Researcher: This site on a phage protein asks a binder to satisfy exposed backbone and several acidic side chains while also covering a hydrophobic patch bordered by lysines.

The target is: MDNRIFFNPGDSIANINDYNEAVRKGQIFKKKKKEDELVIARGKGDEEYAIFYAKDALPSDHSSHPQGYEVTKRI

The starting nanobody is: EVQLLESGGGEVQPGGSLRLSCAASGFTFSSYNMSWYRQAPGKQREWVSTIRPNGKTYYAESVKGRFTISRDNAKNTLYLQMSSLRAEDTAVYYCATRITYPSPSGDYEVGSYWGQGTLVTVKP

Folding the sequences together gives this model.
């Protein structure tokens, strides 16, 4: 199993070209006390890093065949 | 107040075409991803297509090559051009977005917004 996870592109809460900026913004989004893990990931052919809530991940056999992303960091 | 209002749904024969519109207000439209989702009777809502502010587009495999998402930032309007329609495309189609807001504490808040939906029926 590789480091791939599946999301709908429409579920991203930010798309940021610079990796360090994506991490910094992810940490700002993480301020709530809830257990809302964030995923910073990049889809095949994308230049930008997307930020998702981990809970929005989809199984690969979802009816819409969700987009595959390579996870670069979990926050 | 964020509002998303879909229109353009209707009945169509297999192989036909429809263009859906979503009028947006209450936020800076050009700054956010915009998406279409759909929900067929008795099924879970599924993602259809997304367009980013930079114009990059994404499609679910089931609609790729048949549907085209686009946006007109001057009119604050999102579109979905649907072609080669099939019975399995019958669904309520929803315009959707996620918007981030700064908060006084230095956090961001994320809001998810959906339109009321527009029904597309492809006759068998």
């Amino acid at each position: 199993m590789d480091n791939r996870i599946f999301f709908n592109p429409g579920d991203s809460i930010a798309n940021i070209n610079d990796y360090n900026e994506a991490v910094r913004k992810g940490q700002i989004f993480k301020k709530k006390k809830k257990e809302d893990e964030l995923v910073i990931a990049r889809g095949k052919g994308d230049e930008e890093y997307a930020i998702f809530y981990a809970k929005d991940a989809l199984p690969s056999d979802h009816s819409s065949h969700p987009q595959g992303y390579e996870v670069t960091k979990r926050i | 107040e964020v509002q998303l209002l879909e229109s353009g749904g209707g009945e169509v024969q297999p192989g036909g075409s429809l263009r859906l519109s979503c009028a947006a207000s209450g936020f800076t439209f050009s700054s956010y991803n915009m998406s279409w989702y759909r929900q067929a009777p008795g099924k879970q809502r599924e993602w259809v297509s997304t367009i980013r502010p930079n114009g990059k587009t994404y499609y679910a495999e089931s609609v790729k090559g048949r549907f085209t998402i686009s946006r007109d930032n001057a009119k604050n309007t999102l579109y979905l051009q649907m072609s080669s329609l099939r019975a399995e495309d019958t669904a309520v189609y929803y315009c959707a977005t996620r918007i981030t807001y700064p908060s006084p504490s230095g956090d961001y808040e994320v809001g998810s917004y959906w339109g009321q939906g527009t029904l597309v029926t492809v006759k068998p």

Modeller: The structures and binding outcomes here are all predictions, with no measurements behind them. Numbering runs sequentially along each chain, not by an antibody scheme. The binder's Arg52, Lys56 and Arg98 meet target acids, its Asn33 and Thr50 make hydrogen bonds, and its Thr100, Tyr108 and Val110 gather around target Phe29.

Researcher: I'm deciding whether to order the K56H, R98K, V110M candidate. Does it bind better or worse than the starting sequence?

Modeller: Worse; predicted binding drops. In the parent sequence, CDR2 Lys56 pairs with target Asp46, while CDR3 Arg98 holds target Asp11 and Asp56, and Val110 lies against target Ile13 and Phe29. The candidate has no reliable pose, so its new contacts are unknown.

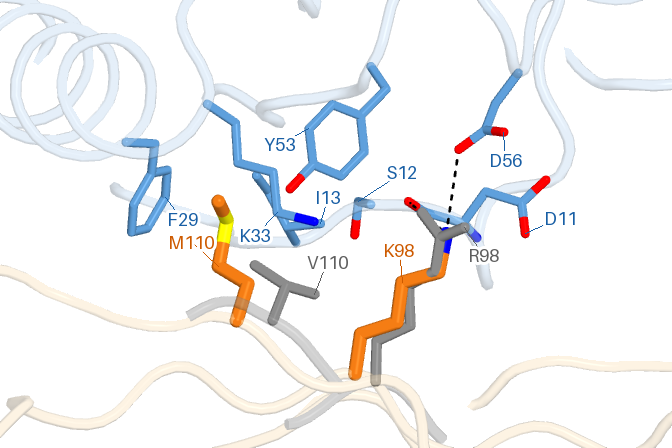
R98K and V110M near target Asp11, Ile13, Phe29 and Asp56, with old side chains gray, new ones orange and target residues blue. Here and below, any dashes link polar atoms that lie close in one sampled model; the text counts only contacts that most of the models share.

Researcher: Which direction does binding move with T50V, T100S and G106L?

Modeller: Downward, in the prediction. Binder Thr50 hydrogen-bonds to the backbone of target Gly10, Thr100 rests on target Phe29, and Gly106 grazes target Ile28. Valine removes a hydroxyl and serine a methyl. Either might matter, but the new complex is too uncertain to tell.

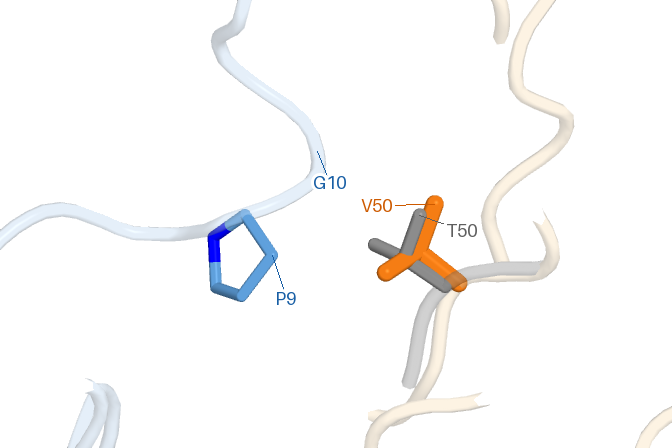
T50V beside target Pro9 and Gly10.

Researcher: What's the verdict on R98S with D107N?

Modeller: Unfavourable, with far weaker predicted binding. No dependable pose emerges, but serine cannot reproduce Arg98's salt bridge to target Asp56. Binder Asp107, which lies against target Lys31, also loses its charge.

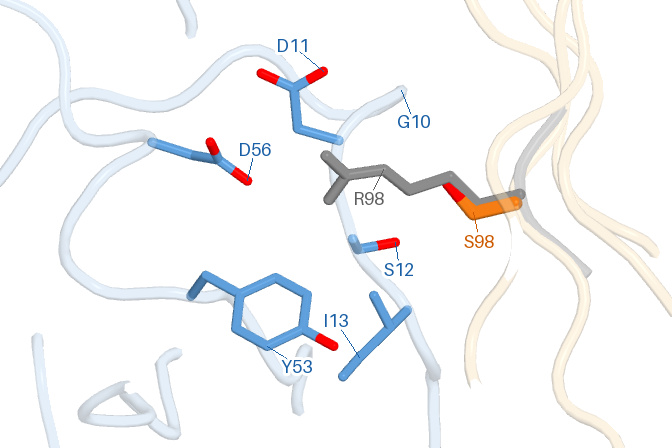
R98S near target Asp11 and Asp56.

Researcher: Is binding preserved with R52D, S103G and D107P?

Modeller: No, it's predicted to fall sharply. Binder Arg52 pairs with target Asp46 and Glu48, which could repel an aspartate. In CDR3, Ser103 has no lasting contact, though glycine and proline could reshape the loop. Without a trustworthy pose, both ideas remain inferences.

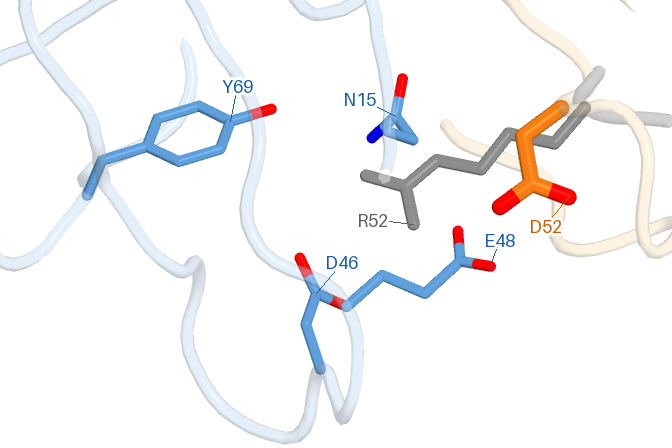
R52D near target Asn15, Asp46 and Glu48.

Researcher: How's binding affected by R52N, R98E and Y108F?

Modeller: Very negatively, as modelled, and the placement is uncertain. Two binder arginines that form salt bridges disappear, and Glu98 would probably face target Asp56, acid against acid. Binder Tyr108, on target Ile28 and Phe29, loses only its hydroxyl.

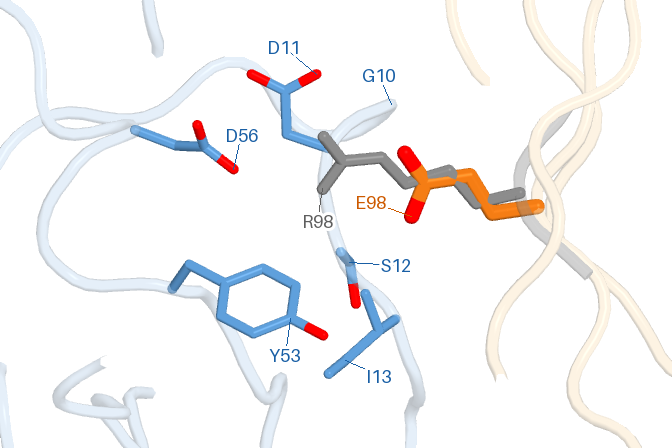
R98E near target Asp11 and Asp56.

Researcher: Do K56T, R98Q and Y108F weaken or strengthen the association?

Modeller: They're predicted to weaken it. Threonine and glutamine can hydrogen-bond but cannot replace the salt bridges to target Asp46 and Asp56. That is a plausible cause, though the new contacts are unresolved.

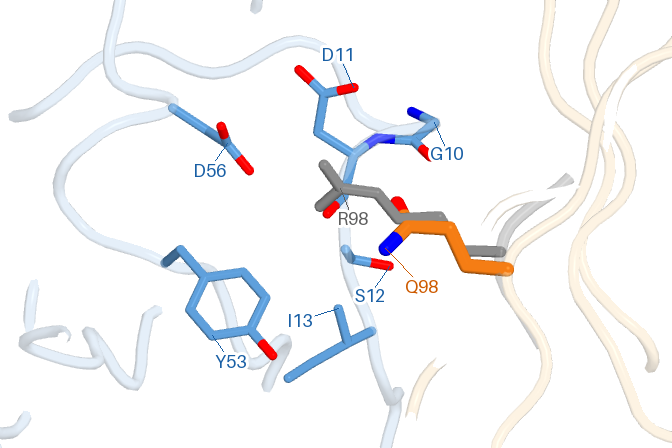
R98Q near target Asp11, Tyr53 and Asp56.

Researcher: Suppose I order F29L, P102E and E109R. Does that bind better or worse than the parent sequence?

Modeller: Better; predicted binding improves. Binder position 29 in CDR1 and positions 102 and 109 in CDR3 make no lasting target contact before or after. Elsewhere, binder Asn33 gains a hydrogen bond to the backbone of target Ser12, and Arg52 gains one to target Tyr69, so the effect may be indirect. All three mutations enter the parent sequence.

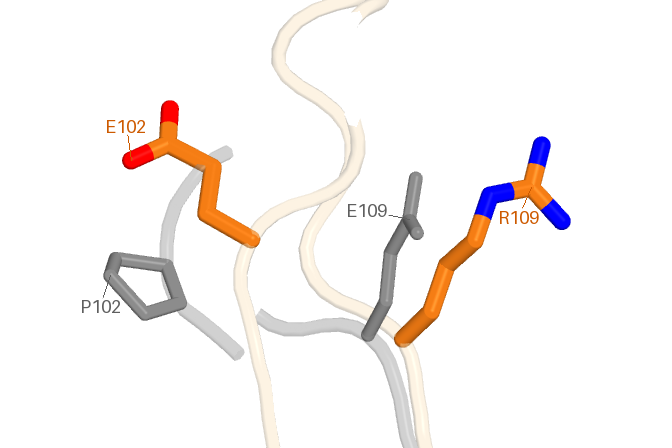
E109R and P102E, with no target residue close enough to draw.

Researcher: Which way does binding move with R52N and K56H?

Modeller: Downward, by prediction. Binder Arg52 engages target Pro9, Asn15, Asp46 and Tyr69, whereas asparagine only hydrogen-bonds to target Glu48. His56 gives up lysine's hold on target Asp46 and the Gly45 backbone. Leaving that acidic loop without its positive partners may explain the drop.

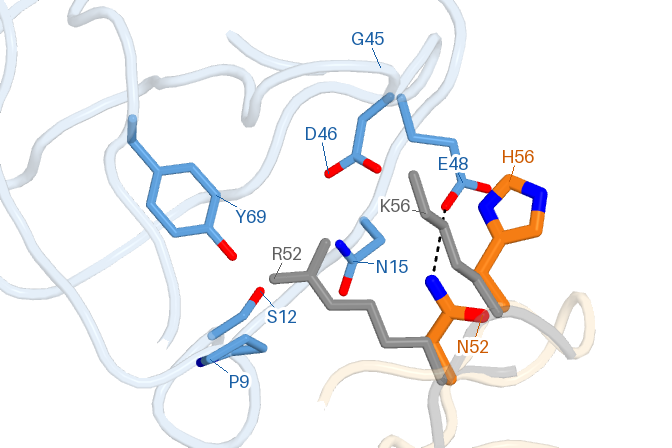
R52N and K56H near target Gly45, Asp46 and Glu48.

Researcher: What's the verdict on N33Y, R52I and R98N?

Modeller: Unfavourable, with weaker computed binding. In CDR1, Tyr33 keeps a hydrogen bond to target Asn15 and reaches Glu48, but leaves target Gly10 and Ser12. Binder Asn98 picks up their backbone while losing the salt bridge to target Asp56. Ile52 makes no stable contact, and the binder's Thr50 and Thr100 stop packing against target Gly10 and Phe29, respectively. The new bonds apparently don't compensate.

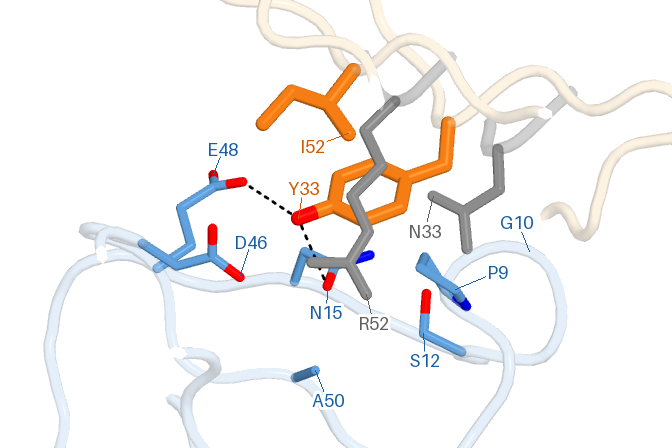
N33Y and R52I near target Ser12, Asn15 and Glu48.

Researcher: Is binding preserved with N33T, Y58K and D107Y?

Modeller: Yes, essentially preserved in the prediction. Binder Thr33 loses asparagine's hydrogen bonds and only brushes target Asn15. In CDR2, Lys58 stays against target Pro9, replaces tyrosine's hydrogen bond to Asp46 with a salt bridge, and bonds to target Gln67. Binder Tyr107 settles against target Lys32, which aspartate scarcely reaches. Gains and losses may cancel, and the parent sequence stays.

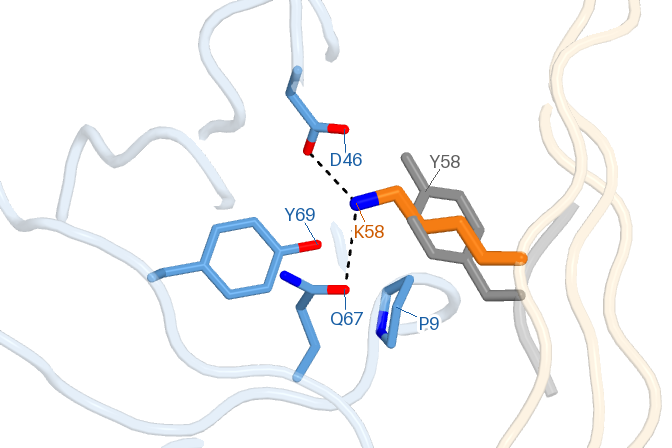
Y58K near target Pro9, Asp46 and Gln67.

Researcher: How's binding affected by R52N, S103P and Y108E?

Modeller: Negatively, as computed. Binder Asn52 only skims target Asn15 and Glu48, and position 103 remains out of contact. Glu108 keeps target Phe29 and Lys32 but loses Ile28, perhaps because a carboxylate covers hydrophobic surface less well than a ring. Binder Asn33 also loses its bonds to target Ser12.

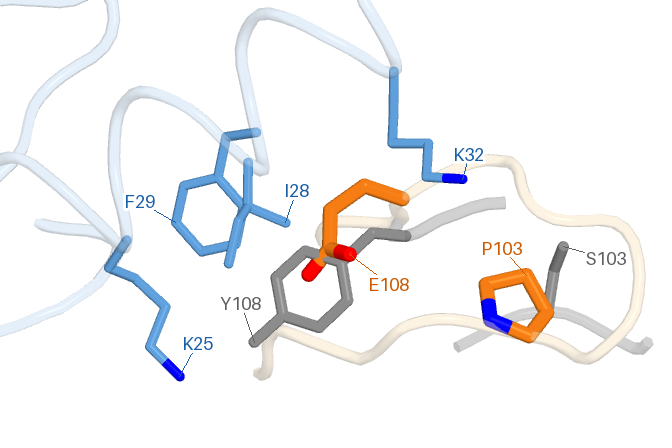
Y108E and S103P, shown with target Ile28, Phe29 and Lys32.

Researcher: Do N33R, R52K and Y108P weaken or strengthen the association?

Modeller: They're predicted to weaken it greatly, leaving no credible pose. Arginine may be too long where binder Asn33 fits against target Gly10, Ser12 and Asn15. Lys52 keeps its predecessor's charge, while Pro108 removes the aromatic ring covering target Ile28 and Phe29 and constrains CDR3. Their effects can't be separated.

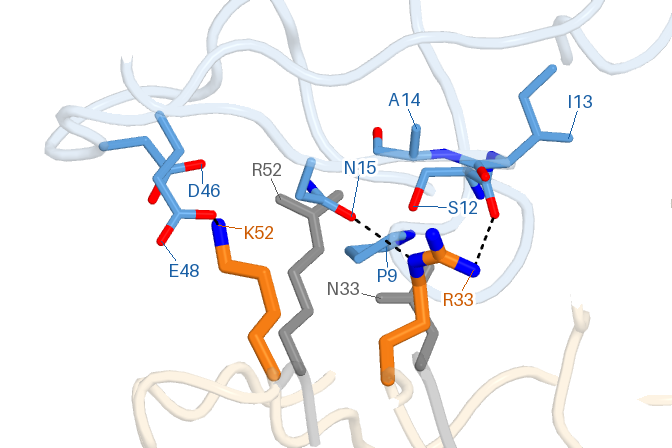
N33R and R52K near target Ser12, Asn15 and Asp46.

Researcher: If I order N33Q, Y58N and Y108R, should I expect better or worse binding?

Modeller: Neither; it's predicted to be about the same, so the parent sequence stays. Binder Gln33 still hydrogen-bonds to target Ser12 and Asn15, and Arg108 still covers target Ile28 and Phe29. Asn58 loses tyrosine's contacts and Thr50 releases target Gly10. New framework contacts may compensate, with Tyr37 reaching target Gly10 and the Asp11 backbone, and binder Glu46 meeting target Ser64.

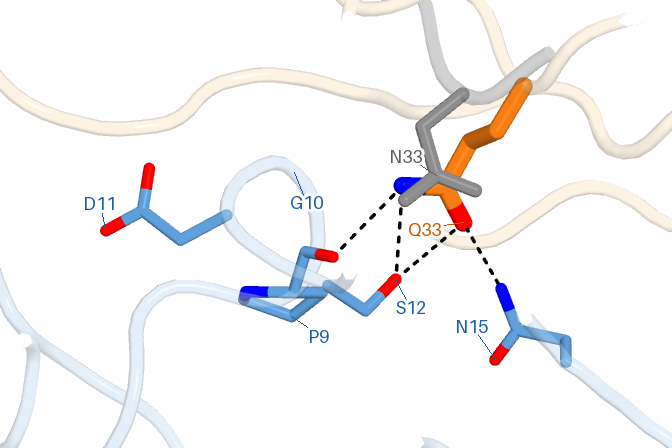
N33Q near target Pro9, Ser12 and Asn15.

Researcher: Which direction does binding move with T50N, N54Y and R98L?

Modeller: Steeply downward, as modelled. Binder Thr50 sits against target Pro9 and Gly10, and Asn54 hydrogen-bonds to target Glu48, so larger replacements might fit poorly. Leucine's side chain cannot make Arg98's bonds to target Asp56 and the Asp11 backbone. The resulting arrangement is unresolved.

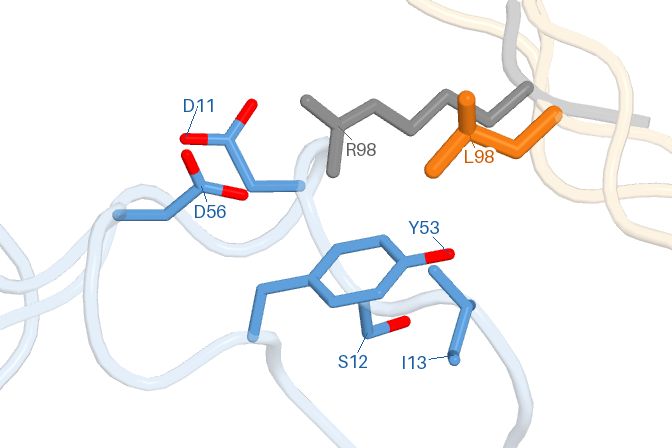
R98L near target Asp11, Ile13 and Asp56.

Researcher: What's the verdict on S31I, R52L and D107T?

Modeller: Favourable: predicted binding improves, and all three mutations enter the parent sequence. The contacts don't explain why. Binder position 31 stays out of contact, and position 107 loses its faint touch on target Lys32. Leu52 merely grazes target Pro9 and Asn15, giving up arginine's salt bridge and hydrogen bonds, and Lys56 loses its bond to the backbone of target Gly45.

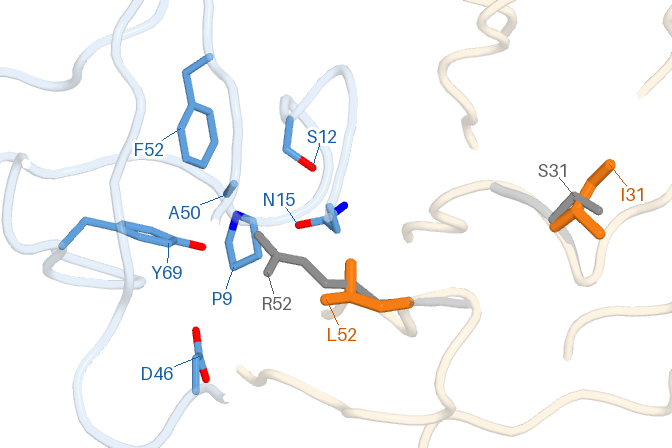
R52L and S31I, shown with target Pro9, Asn15 and Asp46.

Researcher: Is binding preserved with S103G and G111A?

Modeller: Preserved and improved, according to the prediction, so both mutations are kept. Neither CDR3 position has a steady target contact before or after. Glycine allows more backbone conformations and alanine fewer, so together they might favour a useful loop shape.

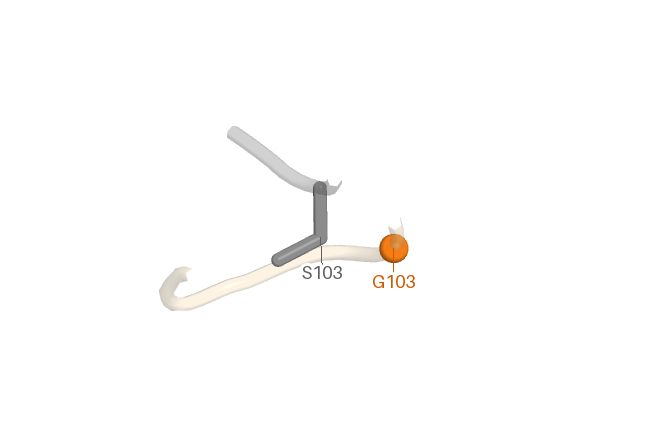
S103G, with no target residue close enough to draw.

Researcher: Which candidate is best overall?

Modeller: The one carrying F29L, S31I, R52L, P102E, S103G, D107T, E109R and G111A. It is predicted to bind far better than the start, with moderate confidence in its interface.

Its sequence is: EVQLLESGGGEVQPGGSLRLSCAASGFTLSIYNMSWYRQAPGKQREWVSTILPNGKTYYAESVKGRFTISRDNAKNTLYLQMSSLRAEDTAVYYCATRITYEGPSGTYRVASYWGQGTLVTVKP

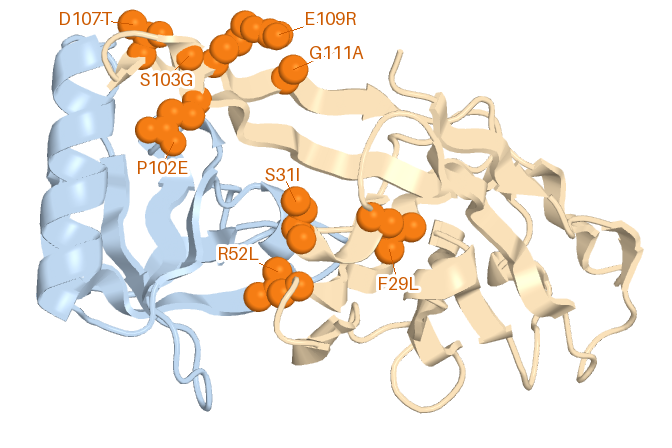
The whole final complex, with the target pale blue, the binder pale orange and side chains that differ from the start as orange spheres.

Researcher: What does this target want from a binder?

Modeller: The predictions favour binder Arg98, which links target Asp56 and the Asp11 backbone, and Lys56 beside target Asp46. Every candidate replacing either fares worse. They also favour compact polar residues, binder Asn33 and Thr50, along target Pro9 to Ser12, with Asn54 bonding to target Glu48. For packing, binder Trp47 and Tyr58 meet target Pro9, Thr100 and Tyr108 cover target Phe29, and Val110 meets target Ile13 and Tyr53.

There is some latitude in the binder. Threonine or glutamine at 33, lysine or asparagine at 58, and arginine at 108 appear in candidates with unchanged predicted binding. Arg52 is dispensable in at least one combination, despite its many contacts.

The predictions discourage acids at binder positions 52 and 98, tyrosine or arginine at 33, and proline or glutamate at 108, although no mutation appears alone, so each preference is an inference. Overall, they favour keeping the central contacts while varying loop positions that touch the target little or not at all.